Minibinder design against a bacterial DNA alkylation repair protein

Target, a bacterial DNA alkylation repair protein: MNIEALADEVIQRLRNFTNRERQDATQNYFPSKQQNLGVYAADLRGVVRDIKKRINGESSADVLKLALAIIARNTLEGRQAAYEILESHKTAVAALRARDIEALGEGIDNWASVDGFACGISGKAWREGRLKDADIKRWARSKDPWWRRAAVVSTVPLNLQSRGGTGDTPRTTMVCQLVVGDDHVMVHKALSWALRELSRRDAKAVRAFLKKHDAELPALVKREVLRKLTTGKKNG

Starting binder: MEELDEKELFIEFMKFLNENDYKNIGSLEDLADALKEFLKKKGIKVVDDFSSDEQVRSLMQFLFFPPPA

Predicted structure:
């Protein structure tokens, strides 16, 4: 497999689906230094589906190199495609090491890319033992708010049934407590999400967390999590 | 209502977000919440939190490229 040529082909196929109207409409909702190609989800998934078929027999090392090469071309849609391609290759996913996972996260600078990375790559890897708690805690202490968000969102697949999560109060609260005083709104939103997902598994622990950290927690987090606990809804 | 025109629905939803000043969208769930309000405004019934959350996530994947469920 010629990795650089295939990565170029993936990006060019995505560019062929560029839609100016979608580009303009979405740039305000996940602003990024990555290029927004304006590709509708159905078209993105079509490209991904074809690539999956072509690489079906390729080695785990080559699939990882391909994903990294696509990400290096610095487009929003390319990064999403790379994660979807990698996630579909079970042997490649099983072979990921912490260093590989951190490389797959390089350049995350918006909530959509962060959440794609954390839910699809790092959170699953952490649940399955390819990342250590120390790796996630290091991200939670990063100067980069997008890596702090990645740490928090990595707890979501531990608790979210659709992602294979069965509940993990110790790891979720361990990470969430590191960011209770965080000053970045995108980390606050991630914290709210993580605690709301944990509440479906362990409502008692979430109530205790709110009580313990009442003075530090942002008002948005307390309001959304308490409403989820009392009504089953975030807002309502 | 088995299939929706992705482009038409996307444009209408983005117009709704702009008209209702949803400037602080910062997660897939924020978009999902906004989508629930959009559907209510169009008169589409949201039946329960668990079922509606899964349906909204599926529609979000159709409209956007969030992490796979």
């Amino acid at each position: 497999m010629n990795i650089e040529a295939l990565a170029d082909e993936v990006i060019q196929r995505l560019r062929n689906f560029t839609n100016r109207e979608r580009q303009d409409a979405t740039q305000n909702y996940f602003p990024s230094k990555q290029q927004n190609l304006g590709v509708y989800a159905a078209d993105l998934r079509g490209v991904v589906r074809d690539i999956k078929k072509r690489i079906n027999g390729e080695s785990s090392a080559d699939v990882l190199k391909l994903a990294l090469a696509i990400i290096a071309r610095n487009t929003l849609e390319g990064r999403q495609a790379a994660y979807e391609i990698l996630e579909s290759h079970k042997t490649a996913v099983a072979a990921l090491r912490a260093r590989d996972i951190e490389a797959l996260g390089e350049g995350i600078d918006n909530w959509a890319s962060v959440d794609g990375f954390a839910c699809g790559i790092s959170g699953k890897a952490w649940r399955e033992g390819r990342l250590k708690d120390a790796d996630i805690k290091r991200w939670a202490r990063s100067k980069d708010p997008w890596w702090r968000r990645a740490a928090v969102v990595s707890t979501v697949p531990l608790n979210l049934q659709s992602r294979g999560g069965t509940g993990d109060t110790p790891r979720t609260t361990m990470v969430c407590q590191l960011v209770v005083g965080d000053d970045h709104v995108m980390v606050h939103k991630a914290l709210s999400w993580a605690l709301r997902e944990l509440s479906r598994r362990d409502a008692k622990a979430v109530r205790a967390f709110l009580k313990k950290h009442d003075a530090e927690l942002p008002a948005l987090v307390k309001r959304e999590v308490l409403r989820k606990l009392t009504t089953g809804k975030k807002n309502g | 209502m088995e299939e929706l025109d992705e482009k038409e629905l996307f444009i209408e939803f983005m117009k709704f977000l702009n008209e209702n000043d949803y400037k602080n969208i910062g997660s897939l769930e924020d978009l999902a919440d906004a989508l629930k309000e959009f559907l209510k405004k169009k008169g589409i019934k949201v039946v329960d939190d668990f079922s509606s959350d899964e349906q909204v996530r599926s529609l979000m994947q159709f409209l956007f490229f969030p992490p796979p469920a």

All structures and outcomes here were computed, and reflect the predicted quality of the interface without any experimental support.

1. F10W/I25L/P67D edited the starting binder, in which F10 lay against target R22, A25, T26 and Y40, I25 touched target Y29 and W111, and the P67 backbone hydrogen-bonded to target R163. The mutant was predicted to be damaging, so the starting binder remained the working design. No reliable pose emerged. Tryptophan may have been too large for the F10 site, but the edits could not be separated.

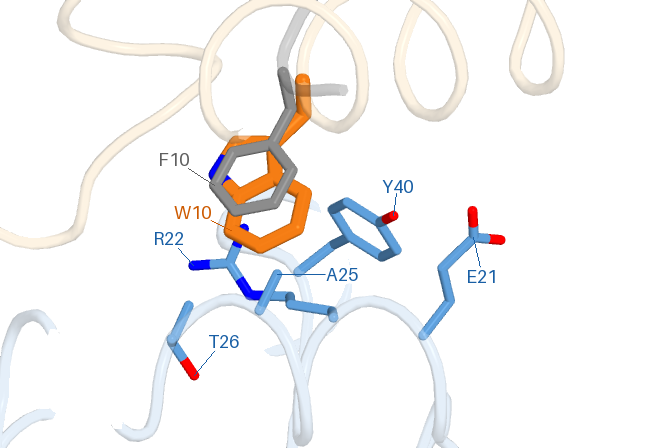
F10W, with the old side chain in gray, the new one in orange, and target E21, R22, A25, T26 and Y40 in blue. Only one of the repeated predictions is pictured each time, with dashes for its possible hydrogen bonds; the discussion ignores those that don't recur across predictions.

2. K23T/E29K/F65S changed K23, which had no lasting contact, E29, which paired with target R196 but sat near target E197, and F65, which touched target L44, E77 and Q80. Predicted to be advantageous, this mutant became the working design. T23 stayed free, K29 rested on target W193, and S65 hydrogen-bonded to target E84 and, through its backbone, to target Q80. Binder E6 gained a salt bridge to target R22, while binder D33 lost one to target K234. Serine plausibly suited this partly polar site, though its share of the gain was not isolated.

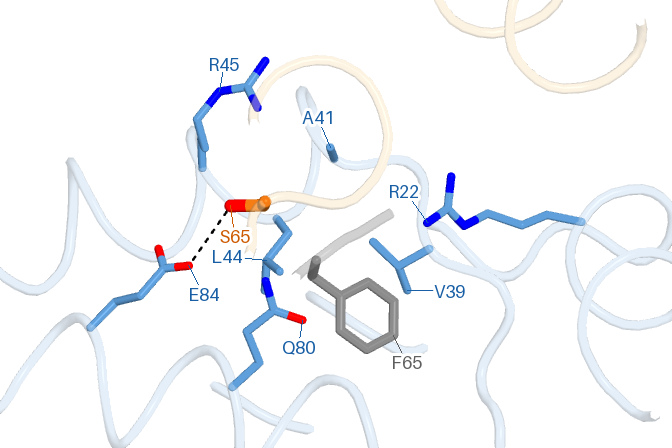
F65S among target A41, L44, R45, Q80 and E84.

3. P67N replaced a proline in the binder's tail that rested on target G116. This lone edit was predicted to be severely damaging and was dropped. The binder could no longer be placed with confidence, suggesting that the rigid proline ring had held the tail in a shape that fitted the target.

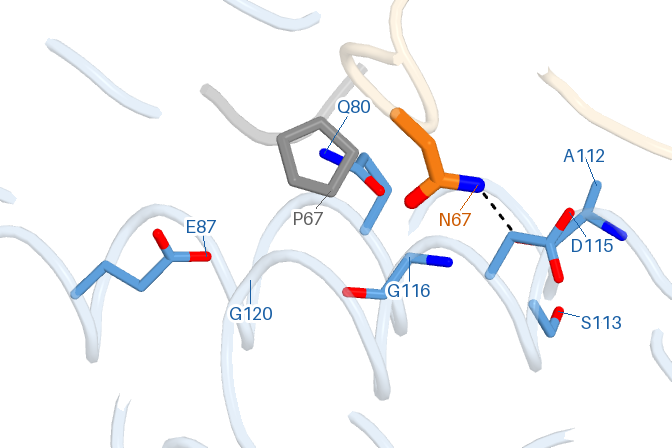
P67N near target A112, D115 and G116.

4. E6Q/F10W/K40R altered E6, which formed a salt bridge with target R22 and hydrogen-bonded to the backbone of target A41 and A42, along with F10, seated by target Y40, and the noncontacting K40. The prediction was strongly damaging, and the working design stood. No dependable pose resulted. Removing the charge at 6 or crowding position 10 could have unseated the first helix.

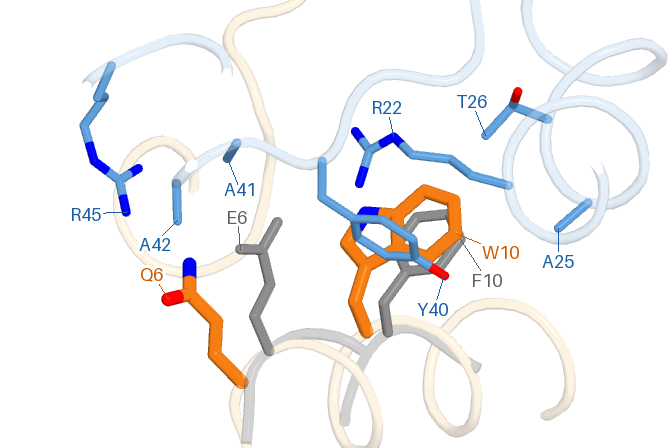
F10W and E6Q laid onto the earlier pose, beside target R22, Y40, A41 and A42.

5. N24D changed a binder loop residue whose backbone hydrogen-bonded to target K189. The edit was predicted to be advantageous and was carried forward. D24 kept that bond and added a salt bridge to the same lysine. The likely benefit was a complementary charge with almost no change in shape.

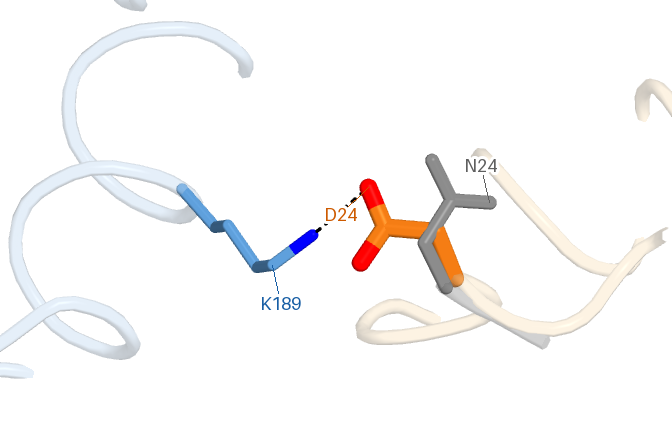
N24D beside target K189.

6. F10L/S27Y/A69E replaced F10 in its site between target A25 and Y40, S27 against target W193, and A69, which grazed target R163. It was predicted to be very damaging and was discarded. Without a trustworthy pose the cause stayed open, with the lost aromatic ring at 10 and the added bulk at 27 both candidates.

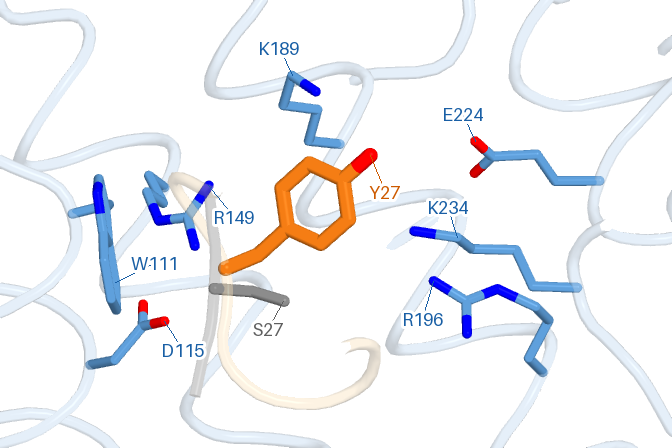
S27Y laid onto the earlier pose, near target W111, R149, K189 and R196.

7. S65H exchanged the serine that touched target A41 and hydrogen-bonded to target E84. Histidine was predicted to be damaging, so serine stayed. H65 bonded to the backbone of target V39 and A41 and pressed against target Y40, L44 and Q80, but the bond to target E84 disappeared, as did the bridge from binder E6 to target R22. That bridge had also been absent with F65, so a ring here may have disturbed the seating of the first helix.

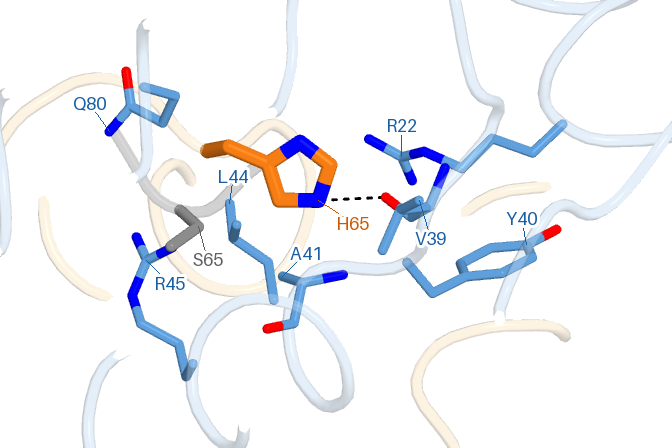
S65H among target V39, Y40, A41, L44 and Q80.

8. I25L/L28F/D53E edited I25, against target Y29 and W111, L28, which touched target D115 and bonded to it through the backbone, and D53, which brushed target R200. The combination was predicted to be damaging and was left behind. F28 reached target W111 and A112, but L25 lost target W111 and E53 made no lasting contact. The packing lost at 25 may have outweighed any gain at 28.

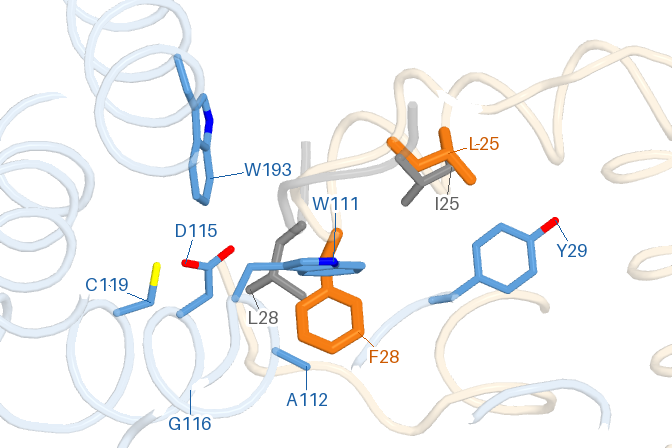
L28F and I25L near target Y29, W111, A112 and D115.

9. L28W/A69S replaced the same leucine beside target D115 and the terminal alanine near target R163. With an advantageous prediction, both edits entered the working design. W28 settled against target F30 and W111, while S69 made only glancing contacts. Binder M14 gained target T26 and binder D30 paired with target K189, although binder S27 and K29 left target W193. Aromatic packing by the indole was the likeliest explanation, but it was not tested alone.

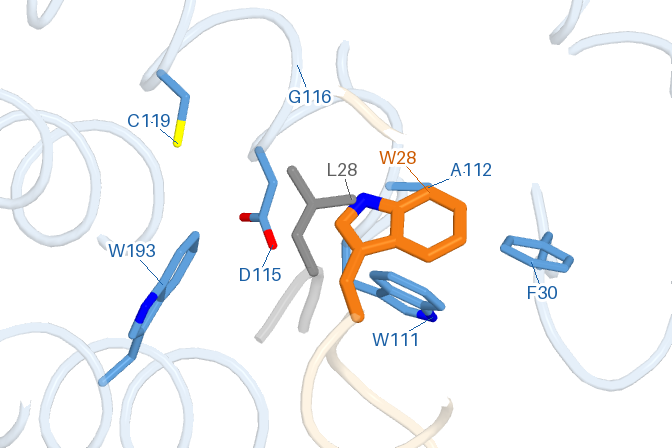
L28W beside target F30, W111 and D115.

10. W28Q/L31M/P68Y changed W28, on target F30 and W111, L31, also on target W111, and P68, whose backbone bonded to target R163. This mutant was predicted to be heavily damaging and was not kept. M31 and Y68 preserved the old contacts, whereas Q28 turned to target D115 and W193, and binder D24 traded its salt bridge with target K189 for target K234. Leaving the aromatic patch probably contributed.

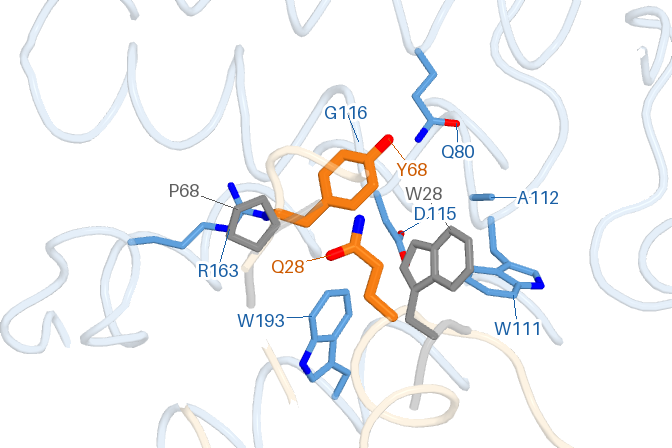
W28Q and P68Y with target W111, D115, R163 and W193.

11. E37Q/F50W/S58F altered binder residues that had no persistent contact with the target. The edits were predicted to be advantageous and were adopted. The new residues made no persistent contact either, and binder N18 lost its backbone bond to target Y29. The contacts did not explain the gain.

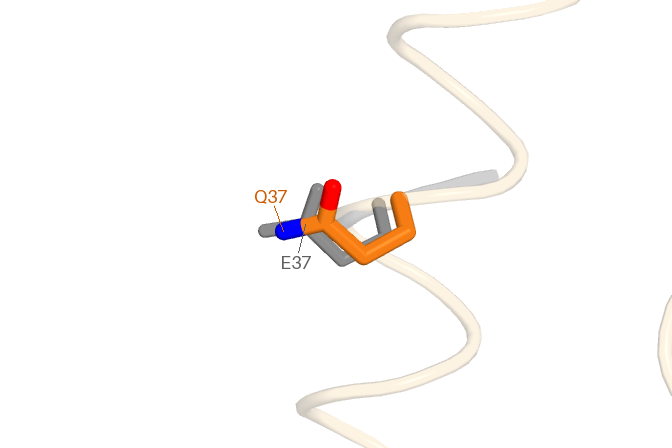
E37Q, with no target residue close enough to be drawn.

12. S27L/W28I/D30K replaced S27, which skimmed target W111 and R149, W28, on target F30 and W111, and D30, paired with target K189 though near target E224. The set was predicted to be severely damaging, leaving the working design unchanged. No convincing pose was found. Isoleucine may have been too small to span the aromatic patch, and K30 may have repelled target K189.

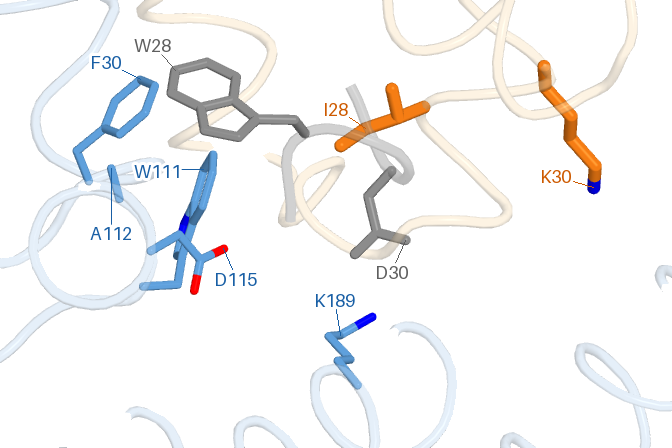
W28I and D30K laid onto the earlier pose, near target F30, W111 and K189.

13. K7S/F10Q/P67R changed K7 and F10, which both leaned on target Y40, and P67, lightly touching target G116 and R163. A strongly damaging prediction ruled it out. The binder's placement became uncertain, as in every mutant that edited position 10 or 67. A polar glutamine would be expected to replace the phenyl ring's packing poorly, but losing the proline could have sufficed.

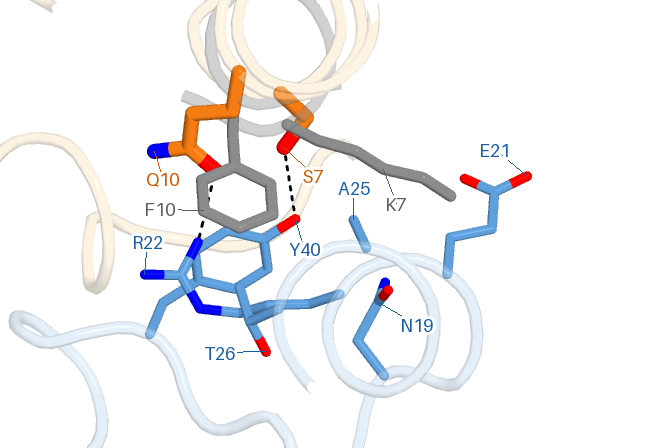
F10Q and K7S near target R22, A25, T26 and Y40.

14. E6K/G26Y/S69N edited E6, paired with target R22, G26, whose backbone bonded to target R149, and S69, which grazed target S162 and R163. It was predicted to be highly damaging and was set aside. Y26 kept the backbone bond and reached target V185 and M186, and the N69 backbone bonded to target S162. However, K6 only brushed target A42, and binder D24 lost its backbone bond to target K189. Charge reversal beside an arginine probably cost more than the new contacts returned.

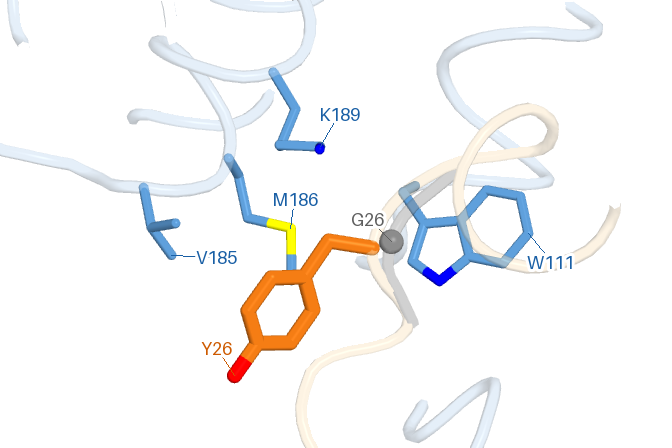
G26Y beside target W111, V185, M186 and K189.

15. Y22W/S27Y/D53Q replaced Y22, in slight contact with target Y29, S27, at the edge of target W111 and R149, and the noncontacting D53. Predicted to be very damaging, it was not carried forward. It gave no reliable pose, like the other mutants with a large residue at 27. Room there may have been limited, although all of them carried other edits.

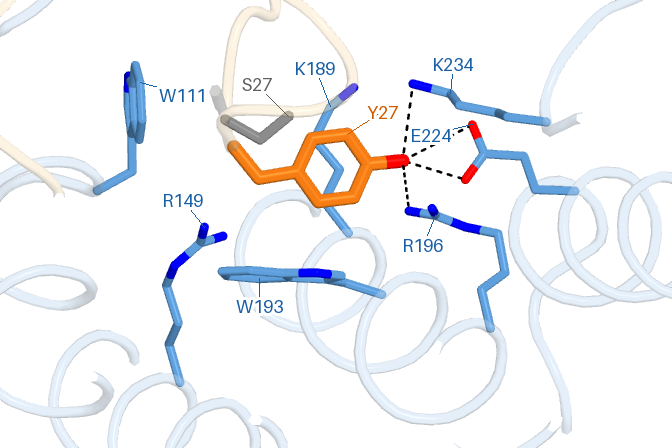
S27Y among target W111, R149, K189 and W193.

16. D53N/F62D/P68S changed the free D53, F62, which skimmed target A41 and R45, and P68, backbone-bonded to target R163. The mutant was predicted to be severely damaging and was dropped. N53 stayed free, D62 barely reached the target, and S68 lost contact. Binder E6 also lost its hold on target R22 and Y40. A looser tail, or a new negative charge near the E6 site, could have been responsible.

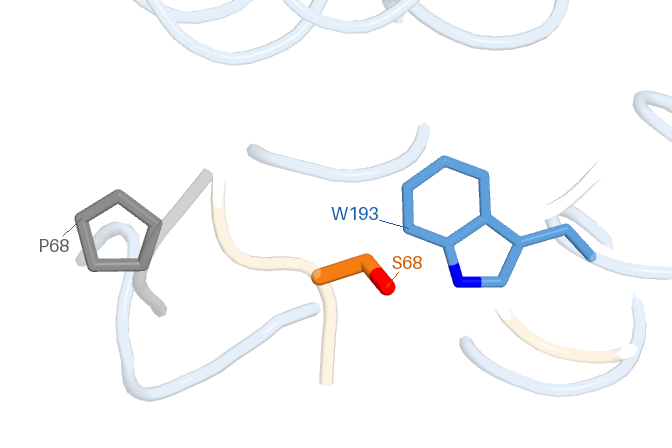
P68S with target W193, the old binder laid onto the new pose.

The best design was mutant 11, which carried K23T/N24D/L28W/E29K/E37Q/F50W/S58F/F65S/A69S. Its interface was confidently modelled and predicted to be far better than that of the starting binder.

Final binder: MEELDEKELFIEFMKFLNENDYTDIGSWKDLADALKQFLKKKGIKVVDDWSSDEQVRFLMQFLFSPPPS

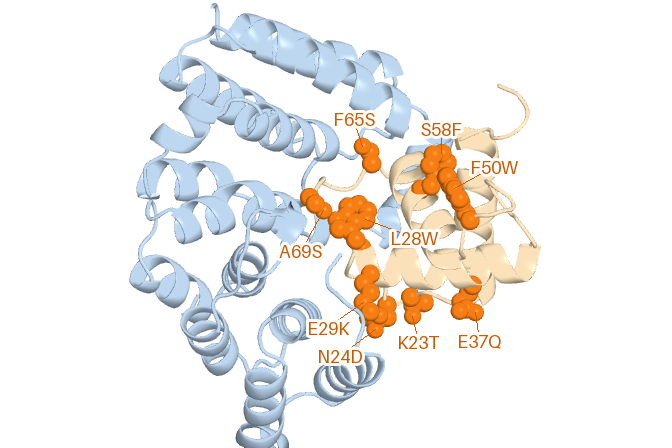
The final complex, with the target in pale blue, the binder in pale orange and side chains that differ from the start as orange spheres.

On the binder's first helix, the predictions favored an acidic E6 facing target R22, phenylalanine at 10 against target A25, T26 and Y40, and retained the untested hydrophobic M14 and L17 on target Y29. In the middle of the binder, they favored tryptophan at 28 on target F30 and W111, acids at 24 and 30 near target K189, and small residues at 26 and 27, although the D24 salt bridge did not persist in the final model. In the tail, they favored a small polar residue at 65 and prolines at 67 and 68.

Only positions 24, 65 and 67 were tested by single edits, so the other preferences were inferred from combinations. The predictions argued against removing the acid at 6, replacing F10, W28 or either of those prolines, and adding bulk at 26, 27 or 65, even where a larger side chain made new contacts.